Mutational analysis of a nanobody designed against a fibroblast growth factor 6-like protein

The target was a fibroblast growth factor 6-like protein from Otophysi, a group of bony fishes, and the binder was a 113-residue nanobody.

Target sequence: MREKAAIGESNPARRQLLYCRVGIGFHLQIVMNGSVWGVHEPSEYSLLRVFAVRPGIVGICGVKSERYLCMNQEGIAHGMKNFSNECLFKEHMEENHYNTYSSLSTGFFLALSQQGQLRKGKKVGRHQACTHFLPRKPLSH

Starting nanobody: DVQLVESGGGLVQPGGSLRLSCAASESIFSNHAMAWYRQGPGEQRELVAVIVNETLIFYADSVKGRFTISRDNAKNMVYLLMSNLRPEDTAVYYCNRPDAEPWGQGTQVTVSS

In silico complex, binder last:
Amino acid sequence: MREKAAIGESNPARRQLLYCRVGIGFHLQIVMNGSVWGVHEPSEYSLLRVFAVRPGIVGICGVKSERYLCMNQEGIAHGMKNFSNECLFKEHMEENHYNTYSSLSTGFFLALSQQGQLRKGKKVGRHQACTHFLPRKPLSH
Amino acid sequence: DVQLVESGGGLVQPGGSLRLSCAASESIFSNHAMAWYRQGPGEQRELVAVIVNETLIFYADSVKGRFTISRDNAKNMVYLLMSNLRPEDTAVYYCNRPDAEPWGQGTQVTVSS
């Protein structure tokens, strides 16, 4: 498990893309109305802030949309304006250095389909490519 | 846009108490988790406590049982009550949304006999 470093001299390491290697490869995005899916080429909505609330437990916020990624009891993820218990994820680094993100409350996994659409988390597991997300640094402005 | 102002630091004896305050320029605190961090001399800034809501609060192991984070959404304030202070708690303390920028100036806490 990779722990987040303490916040040091700067905070740019907390802004990142999350790349899922399924299909042709997709970057997670959270748009203004709260919809969530993957796009192959990163968009302005693909810039995310992944922040720790404690070791191994994170929240995920769309920087542009200002919405938190949350997952309901059915395993459906959506971007929400209010941060709540449903917006907490266990972040686990797998052996291939990709991360899996599972809802703290349900254990269901964030996942994208072969076409970049959101999958229901209760139908997938940590060993499937669809649940593997690689943190990638965005280009600086 | 959002300004965060930390206050309440000072010089205190070991075993003493302080209450830190964090004021924000905007009234939307209730939508976000809020956190206190600290940075000791020559050290990296470290997470001390996070409040998501009144029933979901996290503390670093080094401060559990001694520090209490709280917030008052009506006043747009976040607090850190520090009890049984030790010399190793000496640091500049900052409040913010977790891993957000920019950072305020912080408030100095010095624990020394």

The site centred on the target strand from R49 to R54, together with Y68, the loop around F83 and L88, and a segment near the N-terminus. In the nanobody's CDR1, N31 contacted target N82 and formed a main-chain hydrogen bond with F83, H32 hydrogen-bonded to Y68, and A33 lay against F83. CDR2 and framework residue L47 covered the largely nonpolar surface of target V53, F83 and L88, while CDR3 met R49, F51, A52 and N11. Residues are numbered sequentially along each chain, not by an antibody scheme.

All structures and binding changes described here are a computer model's predictions, not measurements. Each variant was made from, and compared with, the template, meaning the best design up to that point.

1. The mutations F58I and E101I together greatly reduced predicted binding. In the template, CDR2 residue F58 rested on target V53, R54 and L88, and CDR3 residue E101 lay against N11. The variant replaced both a flat ring and a charge with branched hydrocarbon, but it could not be placed reliably on the target, and neither change could be singled out.

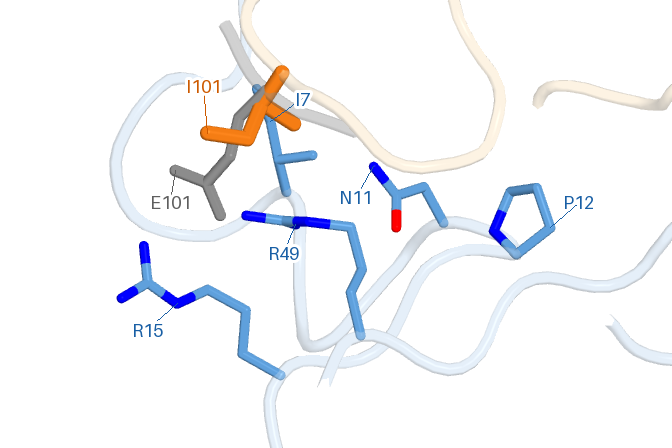
E101I near target N11, P12 and R15, with the old side chain in gray, the new one in orange and target residues in blue. Throughout, dashed lines are the polar contacts of just the one model drawn; the text counts only contacts that most of the models share.

2. Pairing F58I with A100G also caused a large decrease in predicted affinity, and no dependable pose emerged. Nanobody A100 had only grazed target R49, so glycine removed little contact, although it could have loosened CDR3. The shared loss of the ring at 58 was a plausible cause of both results, but F58I was not tested alone.

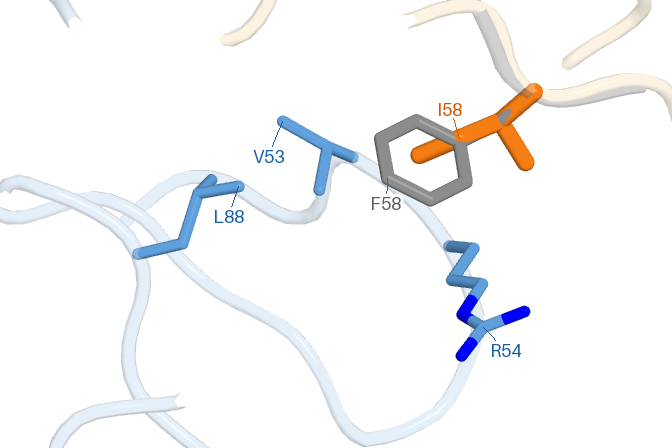
F58I beside target V53, R54 and L88, with the variant laid onto the template's pose.

3. F58Y with D99N was predicted to weaken binding severely. In CDR3, D99 had packed against target F51 and hydrogen-bonded to the backbone of A52. Both mutations were conservative, one adding a hydroxyl and the other removing a charge, yet the variant's position was too uncertain to show which mattered.

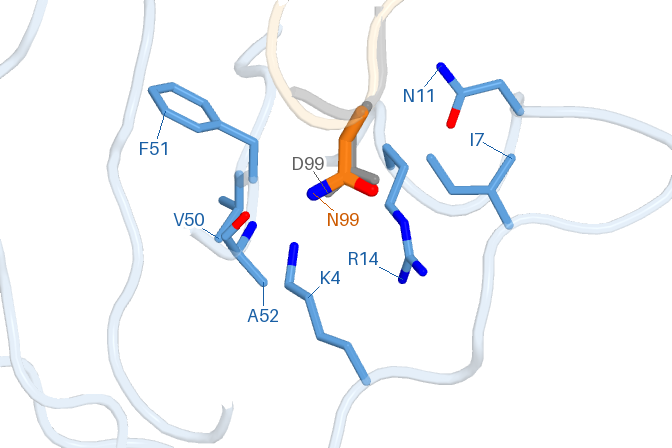
D99N near target V50, F51 and A52, with the variant laid onto the template's pose.

4. With D99T alone, predicted binding was reduced. The nanobody shifted, and threonine packed against target R49, F51 and C61, with its backbone hydrogen-bonded to R49. The bond to A52 was gone, and the new contacts apparently did not compensate for what aspartate had provided.

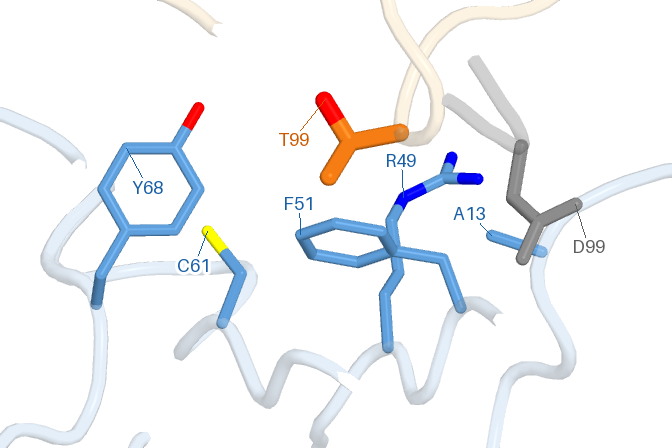
D99T among target R49, F51 and C61, with the template laid onto the new pose.

5. The CDR3 mutations P98K and E101L decreased predicted affinity and left the binding mode unresolved. P98 had lain on target F51 while its backbone hydrogen-bonded to R49. Proline restricts the main chain, so a flexible lysine may have disturbed this arrangement, though the leucine replacing E101 beside target N11 could also have contributed.

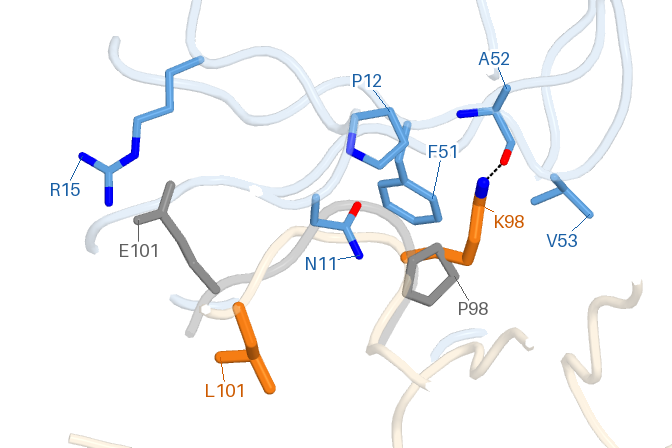
P98K and E101L near target N11, P12, F51 and A52.

6. When F58Y was combined with D99G, predicted binding fell sharply, again without a reliable pose. Glycine removed the side chain that had lain by target F51 and A52, while tyrosine added a polar group to the ring over V53 and L88. Like variant 3, this one altered two contact regions at once and could not separate their effects.

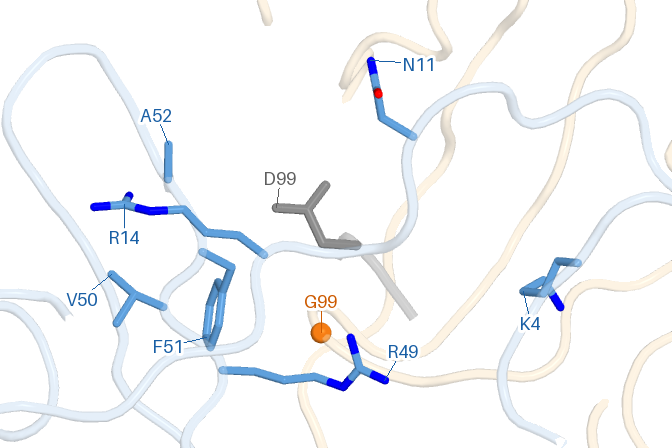
D99G near target R49, F51 and A52.

7. The single mutation P98Y greatly reduced predicted binding. An aromatic ring might seem a natural partner for target F51, but no convincing complex was obtained. Together with variant 5, this suggested that the compact shape or fixed backbone of proline mattered beside F51 and R49.

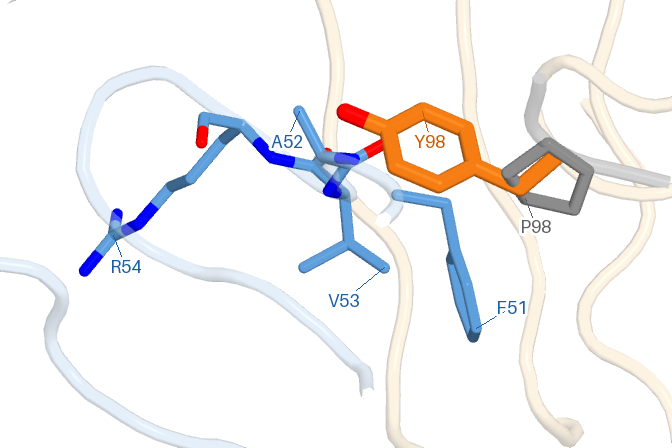
P98Y near target F51, A52 and V53, with the variant laid onto the template's pose.

8. V52A, in CDR2, was predicted to weaken binding. Valine had packed against target F83, whereas alanine scarcely reached it. The nanobody moved: L56 exchanged target L88 for S84, N31 lost its main-chain bond to F83, and H32 no longer packed on Y68. The two methyl groups of valine thus seemed to help seat the neighbouring loop as well as their own.

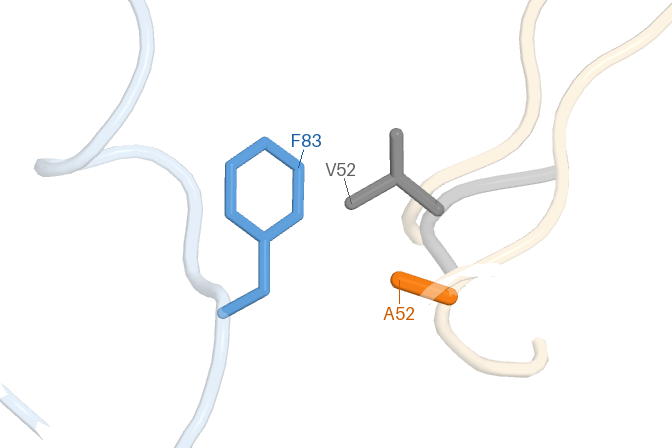
V52A beside target F83.

9. With A33P and A100Q, predicted binding was improved, and this variant became the template. In CDR1, alanine had touched only target F83, but proline contacted F51, Y68 and F83, a cluster of aromatic rings well suited to its nonpolar ring. Q100 made only glancing contact with target A13 and R49. The pose shifted, bringing framework Y37 against target P12, and D99 traded its bond to A52 for hydrogen bonds to Y68 and, through its backbone, R49. The contacts pointed to proline, but neither mutation was tested separately.

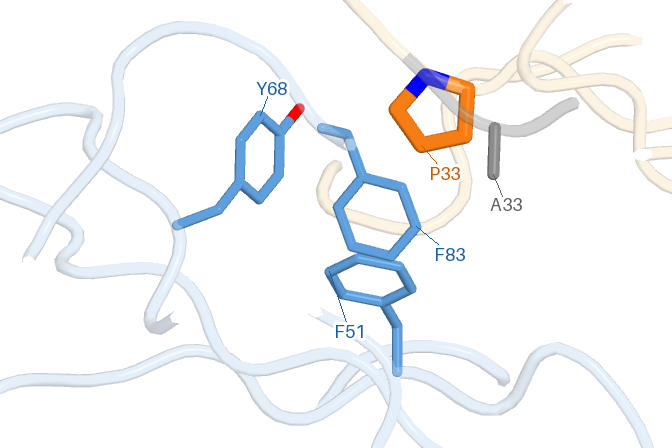
A33P among target F51, Y68 and F83.

10. Introducing P33I and D99S into the new template decreased predicted affinity. Isoleucine retained target Y68 and F83 but lost F51. Serine kept the hydrogen bonds to R49 and Y68, but packed against C61 instead of F51 and Y68. As the nanobody shifted, H32 lost its hold on Y68 and Y37 left P12, so weaker engagement of the aromatic cluster was a likely explanation.

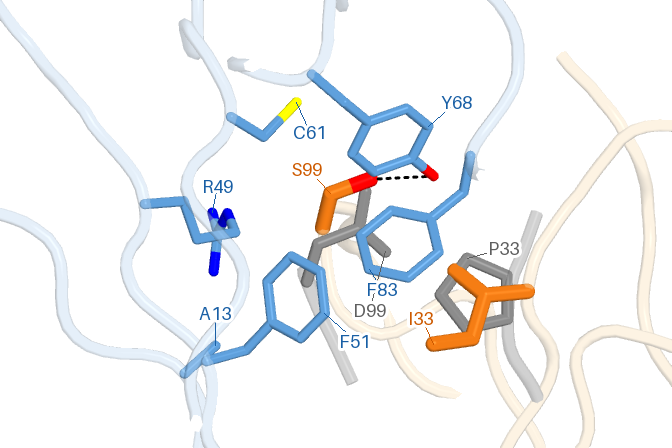
D99S and P33I near target R49, F51, C61, Y68 and F83.

11. R97V with D99I left predicted binding essentially unchanged, and the template was retained. Position 97 in CDR3 had only marginal contact with target Y68 as either residue. Isoleucine at 99 kept the backbone bond to R49 and the packing on Y68, but gave up F51 and the hydrogen bond to Y68, while framework R45 gained contact with target S10. An acid at 99 was therefore dispensable, at least alongside R97V.

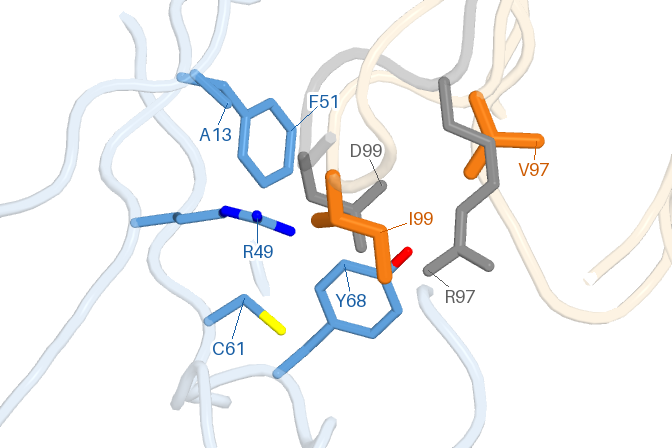
D99I and R97V near target R49, F51 and Y68.

12. D99K produced a large drop in predicted affinity, and the nanobody no longer had a well-defined position. Aspartate had sat against target F51 and Y68, with its backbone bonded to R49. A long, positively charged side chain may have been too large for this space or been repelled by the arginine.

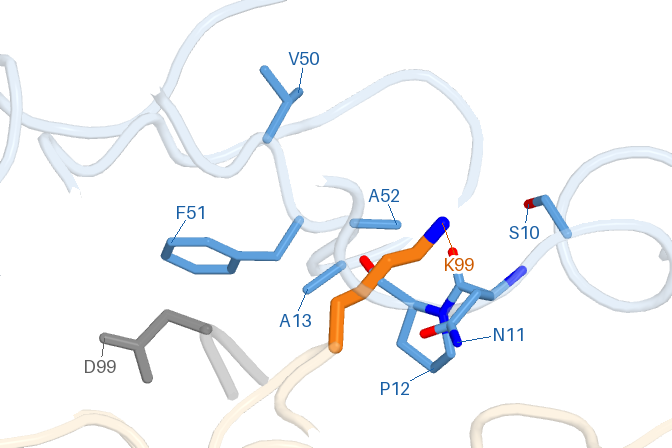
D99K near target N11, P12, F51 and A52, with the variant laid onto the template's pose.

13. For the CDR2 pair L56V and F58R, predicted binding was greatly reduced. Valine shortened a side chain that had reached target N85, and arginine put a positive charge where a ring had covered V53, R54 and L88. Repulsion from R54 was possible, but there was no trustworthy pose in which to check it.

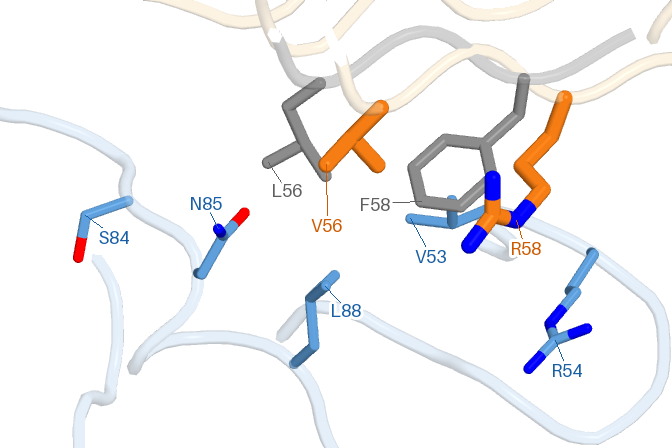
F58R and L56V near target V53, R54, N85 and L88.

14. F58N combined with D99L was predicted to weaken binding. Asparagine still contacted target V53 and R54 and formed a main-chain bond with V53, but lost L88, while leucine packed only on R49. In the shifted pose, V52 and L56 reached target V53 and R54, and Q100 bonded to E66, but V50, L56 and W103 left V53, N85 and P12, respectively. The new hydrogen bonds apparently did not offset the lost contacts.

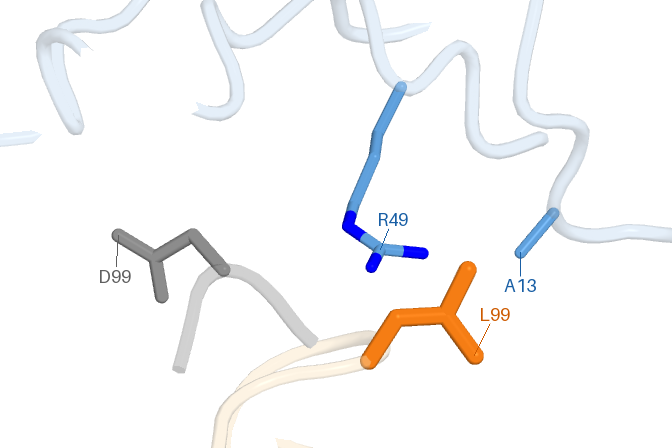
D99L beside target A13 and R49, with the template laid onto the new pose.

15. P33L and F58H together reduced predicted binding. Leucine reached the same three target aromatics as proline, but histidine kept only R54, losing V53 and L88. The smaller, more polar ring offered the more visible explanation, although a cost from losing proline's rigidity could not be excluded.

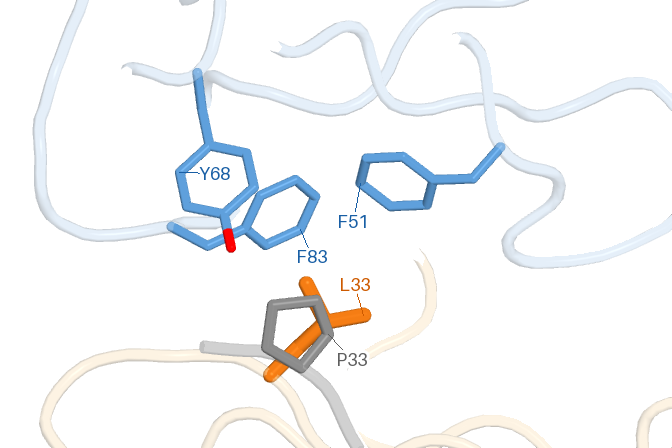
P33L among target F51, Y68 and F83.

16. With F58W, predicted affinity stayed about the same, and the mutation was not carried forward. Tryptophan packed against target R54 and P55 instead of V53, R54 and L88. Elsewhere, R97 gained a hydrogen bond to target Y68 and Y37 lost P12. A broad aromatic face over R54 seemed able to substitute for the original packing.

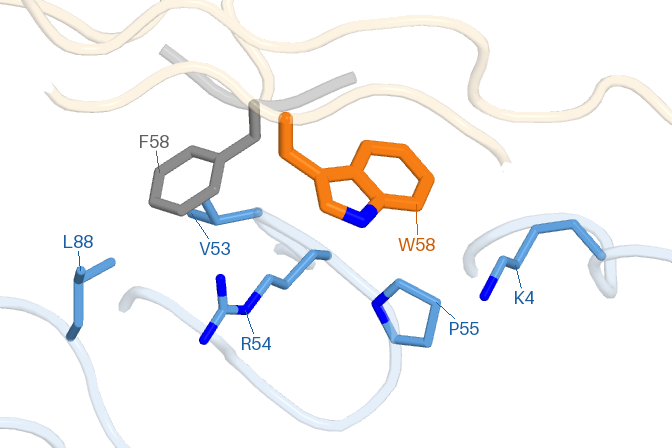
F58W near target V53, R54, P55 and L88.

17. D99F decreased predicted affinity. The ring did not join target F51 and Y68, but lay against C61 and E66, and the hydrogen bonds from position 99 to R49 and Y68 disappeared. Framework residues Y37 and W103 both left target P12 as the pose changed, suggesting that the bulky side chain could be accommodated only by moving the nanobody.

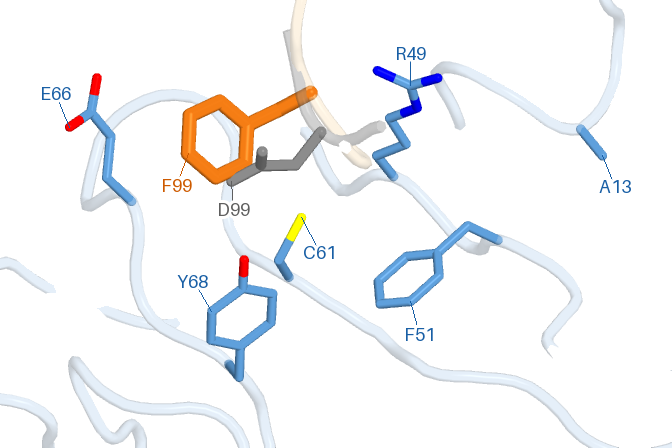
D99F near target F51, C61, E66 and Y68.

18. N31G, in CDR1, was predicted to strengthen binding greatly, and the variant became the template. Glycine preserved the main-chain hydrogen bond with target F83, which needed no side chain. The pose adjusted so that Q100 hydrogen-bonded to target R49, while D99 lost Y68 and Y37 lost P12. These exchanges did not readily explain so large a gain. Glycine may have relieved crowding or allowed a more favorable backbone conformation against the target loop.

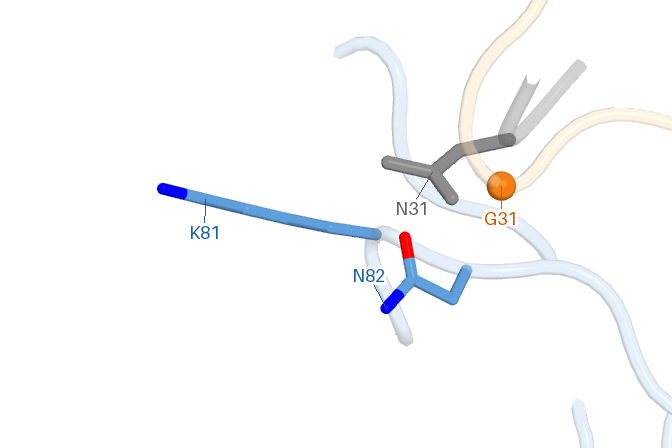
N31G beside target K81 and N82.

The best design carried N31G, A33P and A100Q. Its interface was modelled with confidence, and its predicted binding was much stronger than that of the starting nanobody.

Final nanobody: DVQLVESGGGLVQPGGSLRLSCAASESIFSGHPMAWYRQGPGEQRELVAVIVNETLIFYADSVKGRFTISRDNAKNMVYLLMSNLRPEDTAVYYCNRPDQEPWGQGTQVTVSS

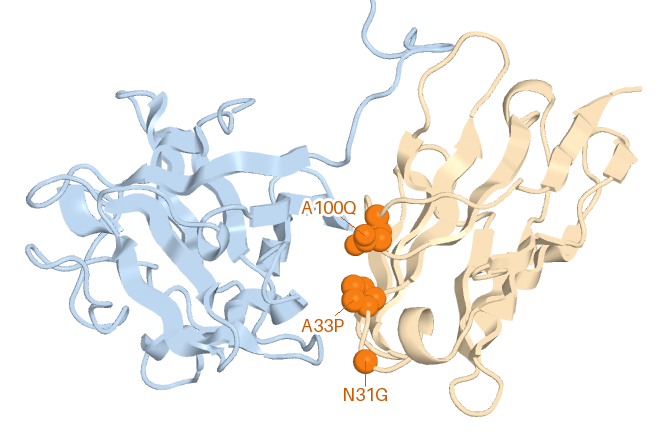
The final complex, with the target in pale blue, the nanobody in pale orange and the side chains that differ from the start as orange spheres.

Overall, the predictions favored close packing around the target's aromatic cluster of F51, Y68 and F83. On the binder, this meant glycine at 31 bonded through its backbone to F83, proline at 33 touching all three rings, valine rather than alanine at 52, and proline at 98 on F51. H32, which was never varied, hydrogen-bonded to Y68, and glutamine at 100, adopted together with P33, bonded to R49. On the adjoining surface of target V53, R54 and L88, the favored residue at binder position 58 was phenylalanine or tryptophan, surrounded by the nonpolar L47, V50 and L56.

The predictions argued against tyrosine at 98 and against lysine, phenylalanine or threonine at 99, where aspartate was never bettered and isoleucine matched it only in the company of R97V. Variants with aliphatic or polar residues at 58, including tyrosine, or with larger aliphatic residues at 33 also fared worse, although each carried a second mutation that may have shared responsibility.